The target is a ribosome hibernation promoting factor from Planctomycetota: MSALENITIVARHLEITEAIKNYALQKAQKIKKFFEWILQIQVTLDIDGDNSHRAEMIVSVSRGPAMVAVASNPDMYRSIDLVVDKIEAQLKKHKGKIQTKIVRRKKPSTTETEGLESGAGA

The starting nanobody, numbered sequentially along its chain: QVQLQESGGGLVQPGGSLRLSCAASGDIRRFKFAGWYRQSPGKQRELVATIDSDGDTNHVYSVKGRFTISRENAKNAWYLQMNSLKPEDTGVYYCHALTRNYRESWGQGTQVTVSS

Structure prediction before any mutation:
């Protein structure tokens, strides 16, 4: 299954630039690459008030309920980074539950990169 | 505050190669996201390739295997190596960057013409 499949960027109530769309796409691709048990990612970009840009991310996984996060900011790029941070936190927690079940059968030897920090924002 | 300047465009025969450069000026240490876009006559500006601050790249299908985006952080620069050029690659190529402080910049464009 290719890392590029099953990623959808949806814009609602606004027209997004190609640069914003491609930013969201690259962030989603990176998440999918780090967490192989992800099945689908949908990113919805919207407006939720005066100069407020909303980003929502829905992540479907092979086991368990879908993970959902929402963030808003006057800058859409920042909303995307914020929602990614929230989703990564949920994904890391979910990964810990999966690895706990694996430890009961065999000892894990894989070290994963922690991606809780996405860079400085203003 | 961040200014981008493309270079390396020109006229080339089909099958030829060009290397585009984008140099960033101003006080930036690194970008969160950068890329190359192109605009052909009568068409909308479209993505060609992207690279993020970790060096992860994406290329559109029409250029995969022929074009390669790369970066040189010490110079605040990124590049587009274009091989096996086709007439359909003709257009104005723009570099784009998003800084860590969410400042977005575009270059003024460099012409690439692929003609027999």
């Amino acid at each position: 299954m290719s890392a590029l499949e099953n990623i959808t960027i949806v814009a609602r109530h606004l027209e997004i630039t190609e640069a914003i769309k491609n930013y969201a796409l690259q962030k989603a691709q990176k998440i999918k690459k780090f967490f192989e048990w992800i099945l689908q990612i949908q990113v919805t970009l919207d407006i939720d008030g005066d100069n407020s840009h909303r980003a929502e991310m829905i992540v479907s996984v092979s086991r368990g309920p879908a993970m959902v996060a929402v963030a808003s900011n006057p800058d859409m790029y920042r909303s995307i980074d914020l929602v990614v941070d929230k989703i990564e936190a949920q994904l890391k927690k979910h990964k810990g539950k999966i690895q706990t079940k694996i430890v009961r059968r065999k000892k894990p030897s894989t070290t994963e990169t922690e991606g809780l920090e996405s860079g400085a924002g203003a | 505050q961040v200014q981008l300047q493309e270079s390396g465009g020109g006229l080339v025969q089909p099958g030829g190669s060009l290397r585009l450069s984008c140099a960033a000026s101003g006080d930036i240490r690194r970008f969160k996201f950068a890329g190359w876009y192109r605009q052909s006559p009568g068409k909308q500006r479209e993505l060609v390739a992207t690279i993020d601050s970790d060096g992860d790249t994406n290329h559109v299908y029409s250029v995969k295997g022929r074009f390669t985006i790369s970066r040189e952080n010490a110079k605040n620069a990124w590049y587009l190596q274009m091989n096996s050029l086709k007439p359909e690659d003709t257009g104005v190529y723009y570099c784009h960057a998003l800084t860590r402080n969410y400042r977005e910049s575009w270059g003024q464009g460099t012409q690439v013409t692929v003609s027999s």

The site is mostly helical. One stretch of the target, from E18 to K33, presents Y23, the amides N22, Q26 and Q29, and several lysines; another contributes Y77, R78 and D81. All structures and binding effects here are computed, not measured. Below, substituted residues are always the nanobody's, and the partners they touch are the target's.

We begin with T50→H + I51→T + Y102→R. In CDR2, T50 hydrogen-bonds to Q26 and I51 grazes it; in CDR3, Y102 lies against Y77, R78 and D81, hydrogen-bonding to the aspartate. Predicted affinity decreases sharply, and the complex cannot be modelled reliably. An arginine beside target R78 may be unfavorable, but the three effects cannot be separated.

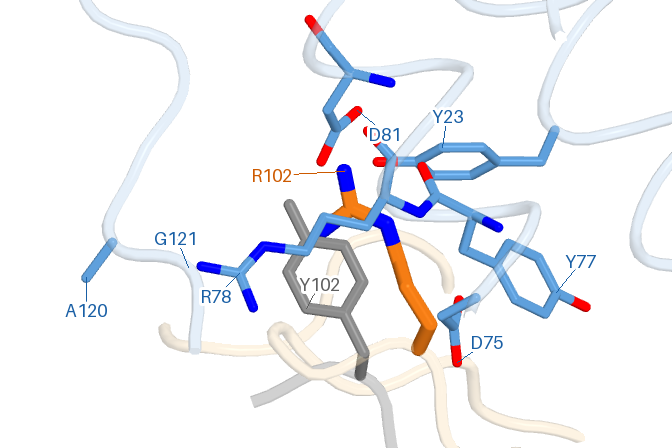
Y102→R near target Y77, R78 and D81, overlaid on the earlier pose, with the old side chain gray, the new one orange and target residues blue. These views use one predicted model apiece and draw its polar contacts as dashes; only those that persist from model to model count as bonds in the text.

F33→V replaces a CDR1 ring that rests on N22, Y23 and Q26. Predicted affinity increases, and this becomes the working design. Valine touches only Y23, and the pose shifts: binder T50 settles against Q26, while binder D56 loses its backbone hydrogen bond there. Since a smaller side chain does better, the ring was probably too bulky for this spot.

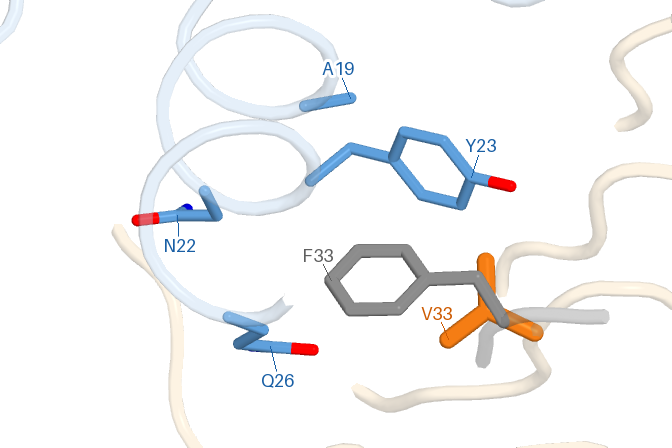
F33→V beside target N22, Y23 and Q26.

In K32→E + D54→R + L98→I, K32 and D54 form salt bridges with D81 and K30 respectively, and L98 contacts Y23 and Y77. The result is a large decrease in predicted affinity, with no dependable pose. Both charge reversals would bring like charges together, a plausible cause.

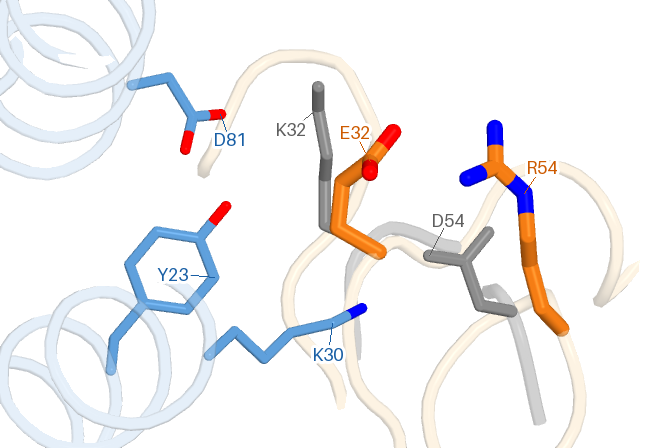
K32→E and D54→R with target Y23, K30 and D81, overlaid on the earlier pose.

Next is V33→Y + D54→Q + H96→Y. V33 touches Y23, D54 pairs with K30, and H96 in CDR3 only brushes A19 and Y77. Predicted affinity decreases steeply. Y33 still meets Y23, and Y96 contacts A19 and hydrogen-bonds to Y77, but Q54 finds no steady partner. The lost salt bridge and the return of bulk at 33 may both count.

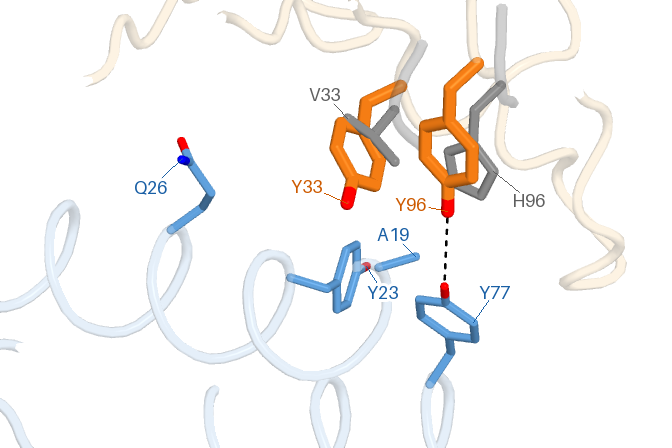
V33→Y and H96→Y among target A19, Y23, Q26 and Y77.

N58→R + H96→S + L98→F changes two marginal contacts, N58 with Q26 and Q29 and H96 with A19 and Y77, along with the leucine against Y23 and Y77. Predicted affinity decreases greatly, and the placement is uncertain. Arginine would approach a lysine-rich helix, and phenylalanine might crowd the tyrosines.

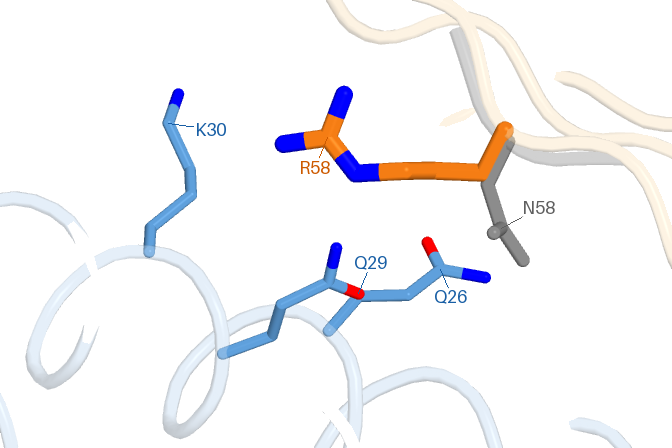
N58→R near target Q26, Q29 and K30, overlaid on the earlier pose.

N58→L alters only the asparagine that skims Q26 and Q29. Predicted affinity is essentially unchanged, so the working design keeps N58. Leucine reaches Q26 and S118, in the target's tail. The pose shifts, restoring the backbone bond from binder D56 to Q26 but pulling binder Y37 off A19 and loosening T50 against Q26. Gains and losses seem to cancel.

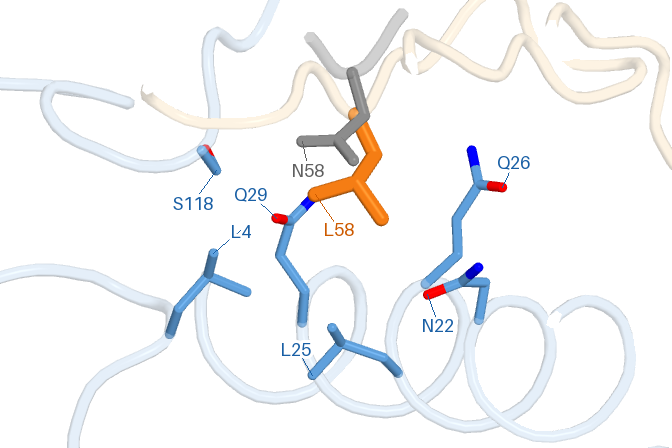
N58→L with target Q26, Q29 and S118.

V33→I + N58→L + H96→F combines that substitution with changes to the valine on Y23 and the histidine at the edge of A19 and Y77. Here predicted affinity increases, and all three are carried forward. I33 spans Y23 and Q26, L58 lies along L25, Q26 and Q29, and F96 covers A19. The backbones of binder D56 and T57 hydrogen-bond to Q26 and Q29. Added nonpolar contact probably helps; as L58 alone was neutral, the gain seems to need at least one of its companions.

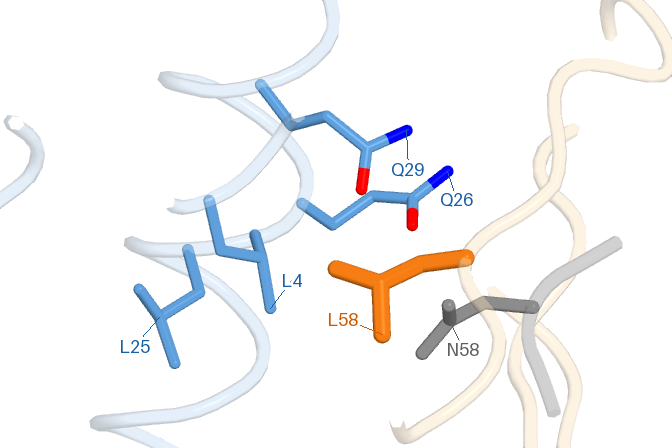
N58→L beside target L25, Q26 and Q29.

Y102→D exchanges the tyrosine that contacts Y77 and R78 and hydrogen-bonds to D81. Predicted affinity decreases by a wide margin. The aspartate still touches Y77, but sits close to the like charges of target D75 and D81. Repulsion, together with loss of the ring and its hydrogen bond, is the likely explanation.

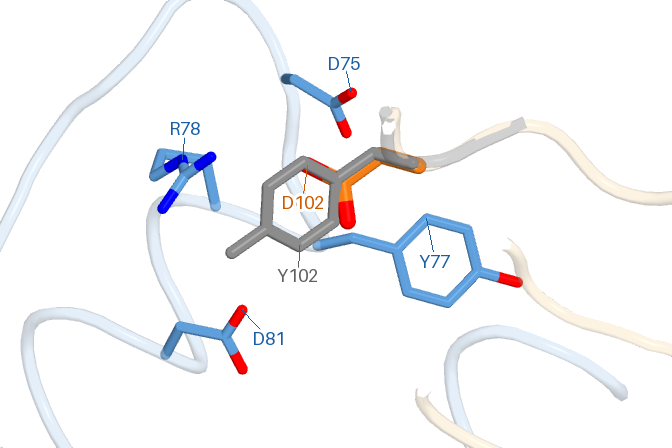
Y102→D among target D75, Y77, R78 and D81.

K32→R + I33→V + Y102→W keeps each residue's chemical class. K32 leans on Y23 and pairs with D81, I33 touches Y23 and Q26, and Y102 meets Y77, R78 and D81. Predicted affinity decreases substantially. R32 keeps the salt bridge but leaves Y23, V33 gives up Q26, and W102 retains Y77, R78 and a hydrogen bond to D81. Binder L58 also slips off Q29. These modest changes do not readily explain so large a drop.

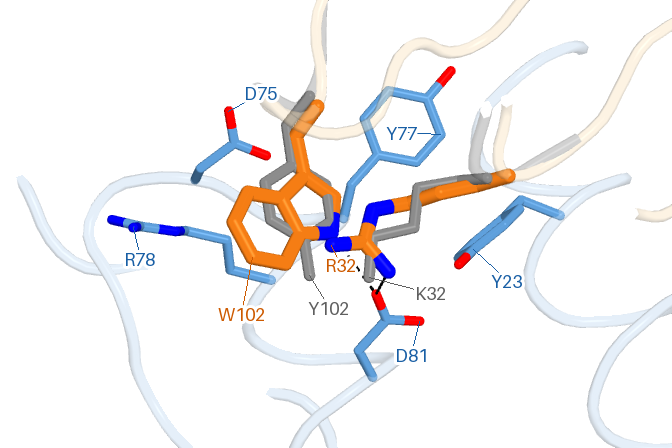
Y102→W and K32→R with target Y23, Y77, R78 and D81.

With K32→M + D56→L + R103→K, the residues changed are the lysine on Y23 and D81, an aspartate that pairs with K30 and bonds to Q26 through its backbone, and an arginine with no steady partner. Predicted affinity decreases. M32 keeps Y23, L56 keeps the backbone bond and touches target K30 and K33, and K103 remains unengaged. Two salt bridges are gone, and nonpolar contact apparently does not make up for them.

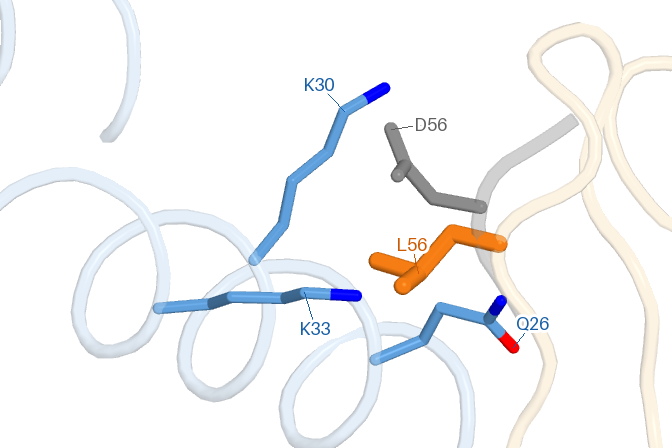
D56→L beside target Q26, K30 and K33.

K32→N + T57→R + E104→L involves the same lysine, the threonine whose backbone bonds to Q29, and a CDR3 glutamate that lies against Y77 and hydrogen-bonds to it. A large decrease in predicted affinity follows, and no trustworthy pose emerges. Asparagine cannot form the salt bridge, nor leucine the side-chain hydrogen bond, which may account for it.

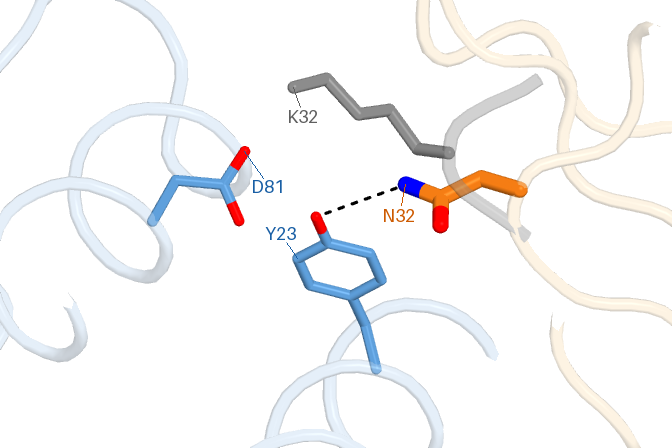
K32→N with target Y23 and D81.

In D52→M + F96→Y + L98→R, D52 pairs with K30, F96 covers A19, and L98 sits against Y23 and Y77. Predicted affinity decreases heavily, with the binding geometry unresolved. Removing a salt bridge while putting a charge into a nonpolar contact could well be costly.

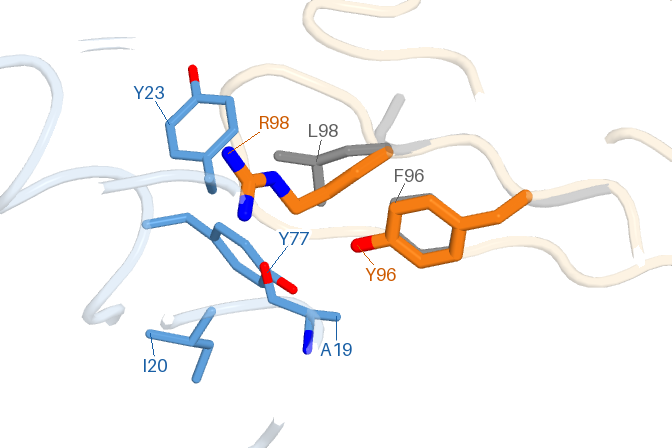
L98→R and F96→Y near target A19, Y23 and Y77, overlaid on the earlier pose.

I33→V + A34→V + T50→I changes the isoleucine on Y23 and Q26, a CDR1 alanine with no steady target contact, and the threonine hydrogen-bonded to Q26. Predicted affinity increases, making this the working design. V33 keeps Y23, V34 stays out of the interface, and I50 rests against N22 and Q26. Binder D52 now hydrogen-bonds to Q26, and binder L58 trades Q29 for N22. Isoleucine may supply a better-fitting surface while D52 satisfies the glutamine's amide, though no substitution is isolated.

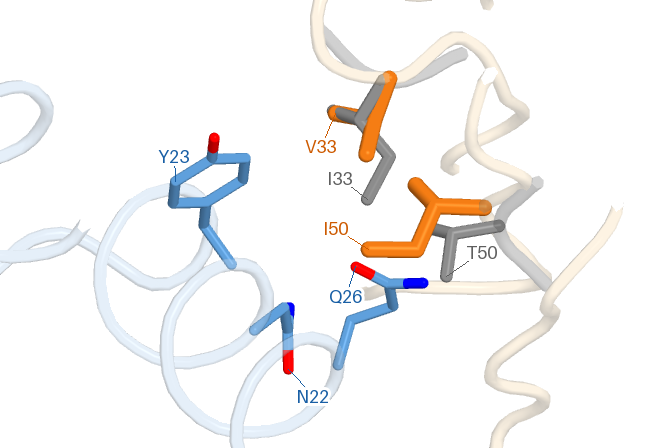
I33→V and T50→I against target N22, Y23 and Q26.

T57→K + F96→M + Y102→I alters the residue whose backbone bonds to Q29 and the rings on A19 and on Y77, R78 and D81. Predicted affinity decreases markedly, and the modelled arrangement is unreliable. Isoleucine cannot hydrogen-bond to D81, and losing both rings may leave CDR3 poorly seated.

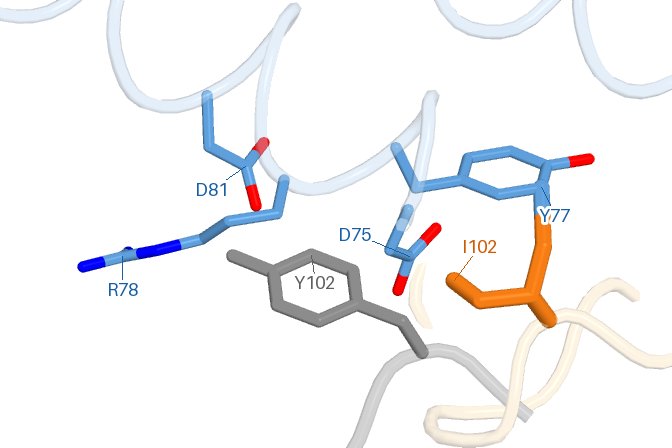
Y102→I with target Y77, R78 and D81.

For D52→T + L98→I + E104→I, the original partners are Q26 and K30 for D52, Y23 and Y77 for L98, and Y77 for E104. There is a steep decrease in predicted affinity and no convincing pose. The two discarded carboxylates, each with a polar partner, are reasonable suspects.

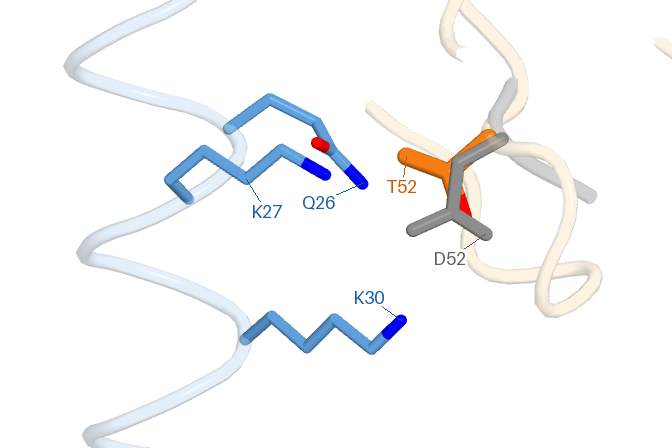
D52→T near target Q26, K27 and K30, overlaid on the earlier pose.

K32→M + Y102→H + E104→D changes both residues that bond to D81 and the glutamate that bonds to Y77. Predicted affinity decreases strongly, leaving the pose in doubt. Methionine has no charge to offer, and the shorter histidine and aspartate may not reach their partners.

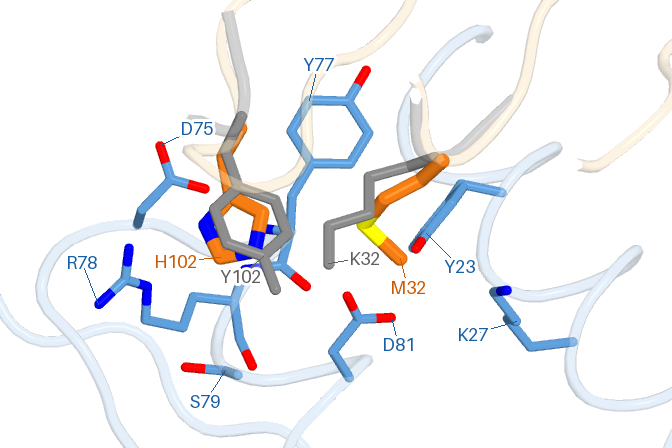
Y102→H and K32→M with target Y23, Y77, R78 and D81, overlaid on the earlier pose.

L58→E puts a carboxylate where leucine now touches L4, N22 and Q26. Predicted affinity decreases sharply. E58 forms a salt bridge with target K33 and contacts Q26 and Q29, but leaves L4 and N22. Binder I50 also loses N22, and the backbone bonds of D56 and T57 disappear. The new ion pair seems to come at the expense of the fit of CDR2 as a whole.

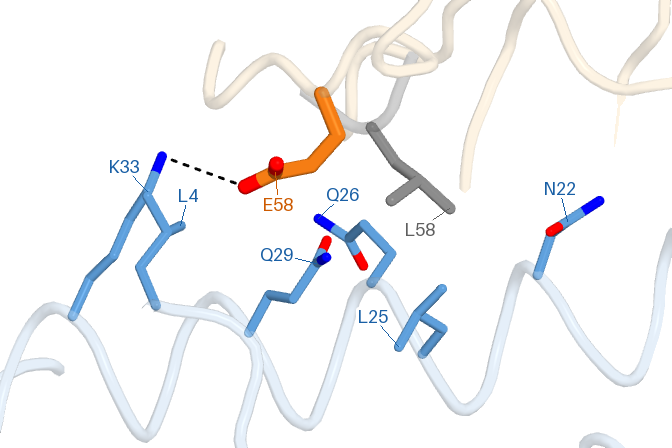
L58→E among target L4, N22, Q26, Q29 and K33.

K32→F + D54→W + D56→Y puts aromatics in place of three charged residues: K32 pairs with D81, D54 with K30, and D56 with target K30 and K33. Predicted affinity decreases greatly, and the nanobody cannot be placed with confidence. All those salt bridges are forfeited, and the rings may also be too large.

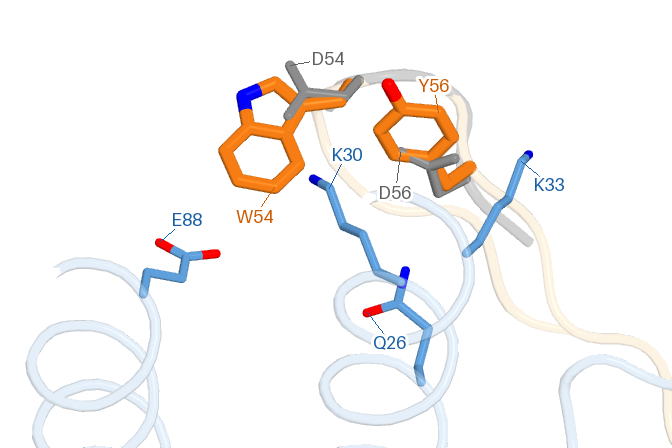
D56→Y and D54→W near target Q26, K30 and K33, overlaid on the earlier pose.

I50→T + L58→N + F96→H restores the starting residues where I50 touches N22 and Q26, L58 touches those and L4, and F96 covers A19. The decrease in predicted affinity is large. T50 regains its hydrogen bond to Q26, but N58 and H96 hardly reach the target. Binder Y37 and D52 lose their hydrogen bonds to N22 and Q26, and binder K32 leaves Y23. As a group, the three nonpolar residues appear to support the neighboring contacts as well as their own.

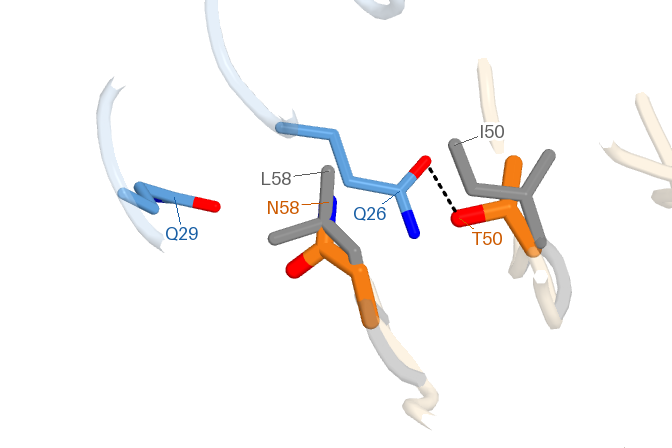
L58→N and I50→T with target Q26 and Q29, the earlier binder overlaid on the new pose.

The best design overall carries F33→V + A34→V + T50→I + N58→L + H96→F, with a confidently modelled interface and predicted affinity far above that of the start: QVQLQESGGGLVQPGGSLRLSCAASGDIRRFKVVGWYRQSPGKQRELVAIIDSDGDTLHVYSVKGRFTISRENAKNAWYLQMNSLKPEDTGVYYCFALTRNYRESWGQGTQVTVSS

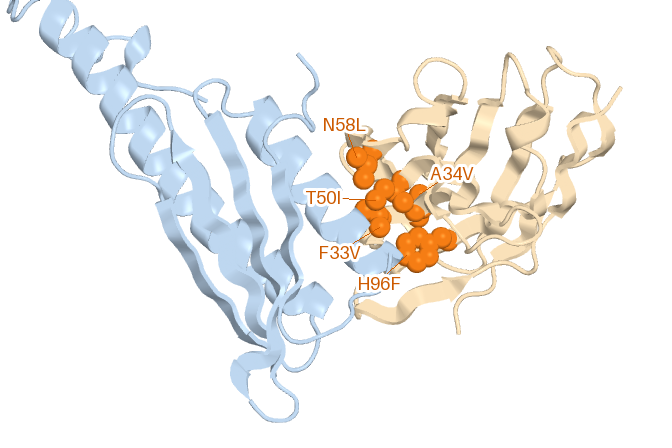
The whole final complex, target pale blue and binder pale orange, with side chains that differ from the start as orange spheres.

Against this target, the predictions favor a nonpolar center bordered by matched charges. At binder position 33, a compact side chain such as valine suits target Y23. I50, L58 and F96 together cover target L4, A19, N22 and Q26, with framework Y37 and L47 also meeting N22. In CDR3, the favored designs keep L98 against target Y23 and Y77, a tyrosine at 102 for Y77, R78 and D81, and E104 bonded to Y77. Around this center, binder K32 pairs with target D81, and binder D52, D54 and D56 gather around target K30, with D56 also reaching K33. Most of these preferences rest on grouped substitutions, so their individual weights are uncertain. The predictions argue against neutralizing or reversing those charges, and the single substitutions point most directly to avoiding a bulky ring at 33 and an acidic side chain at 58 or 102.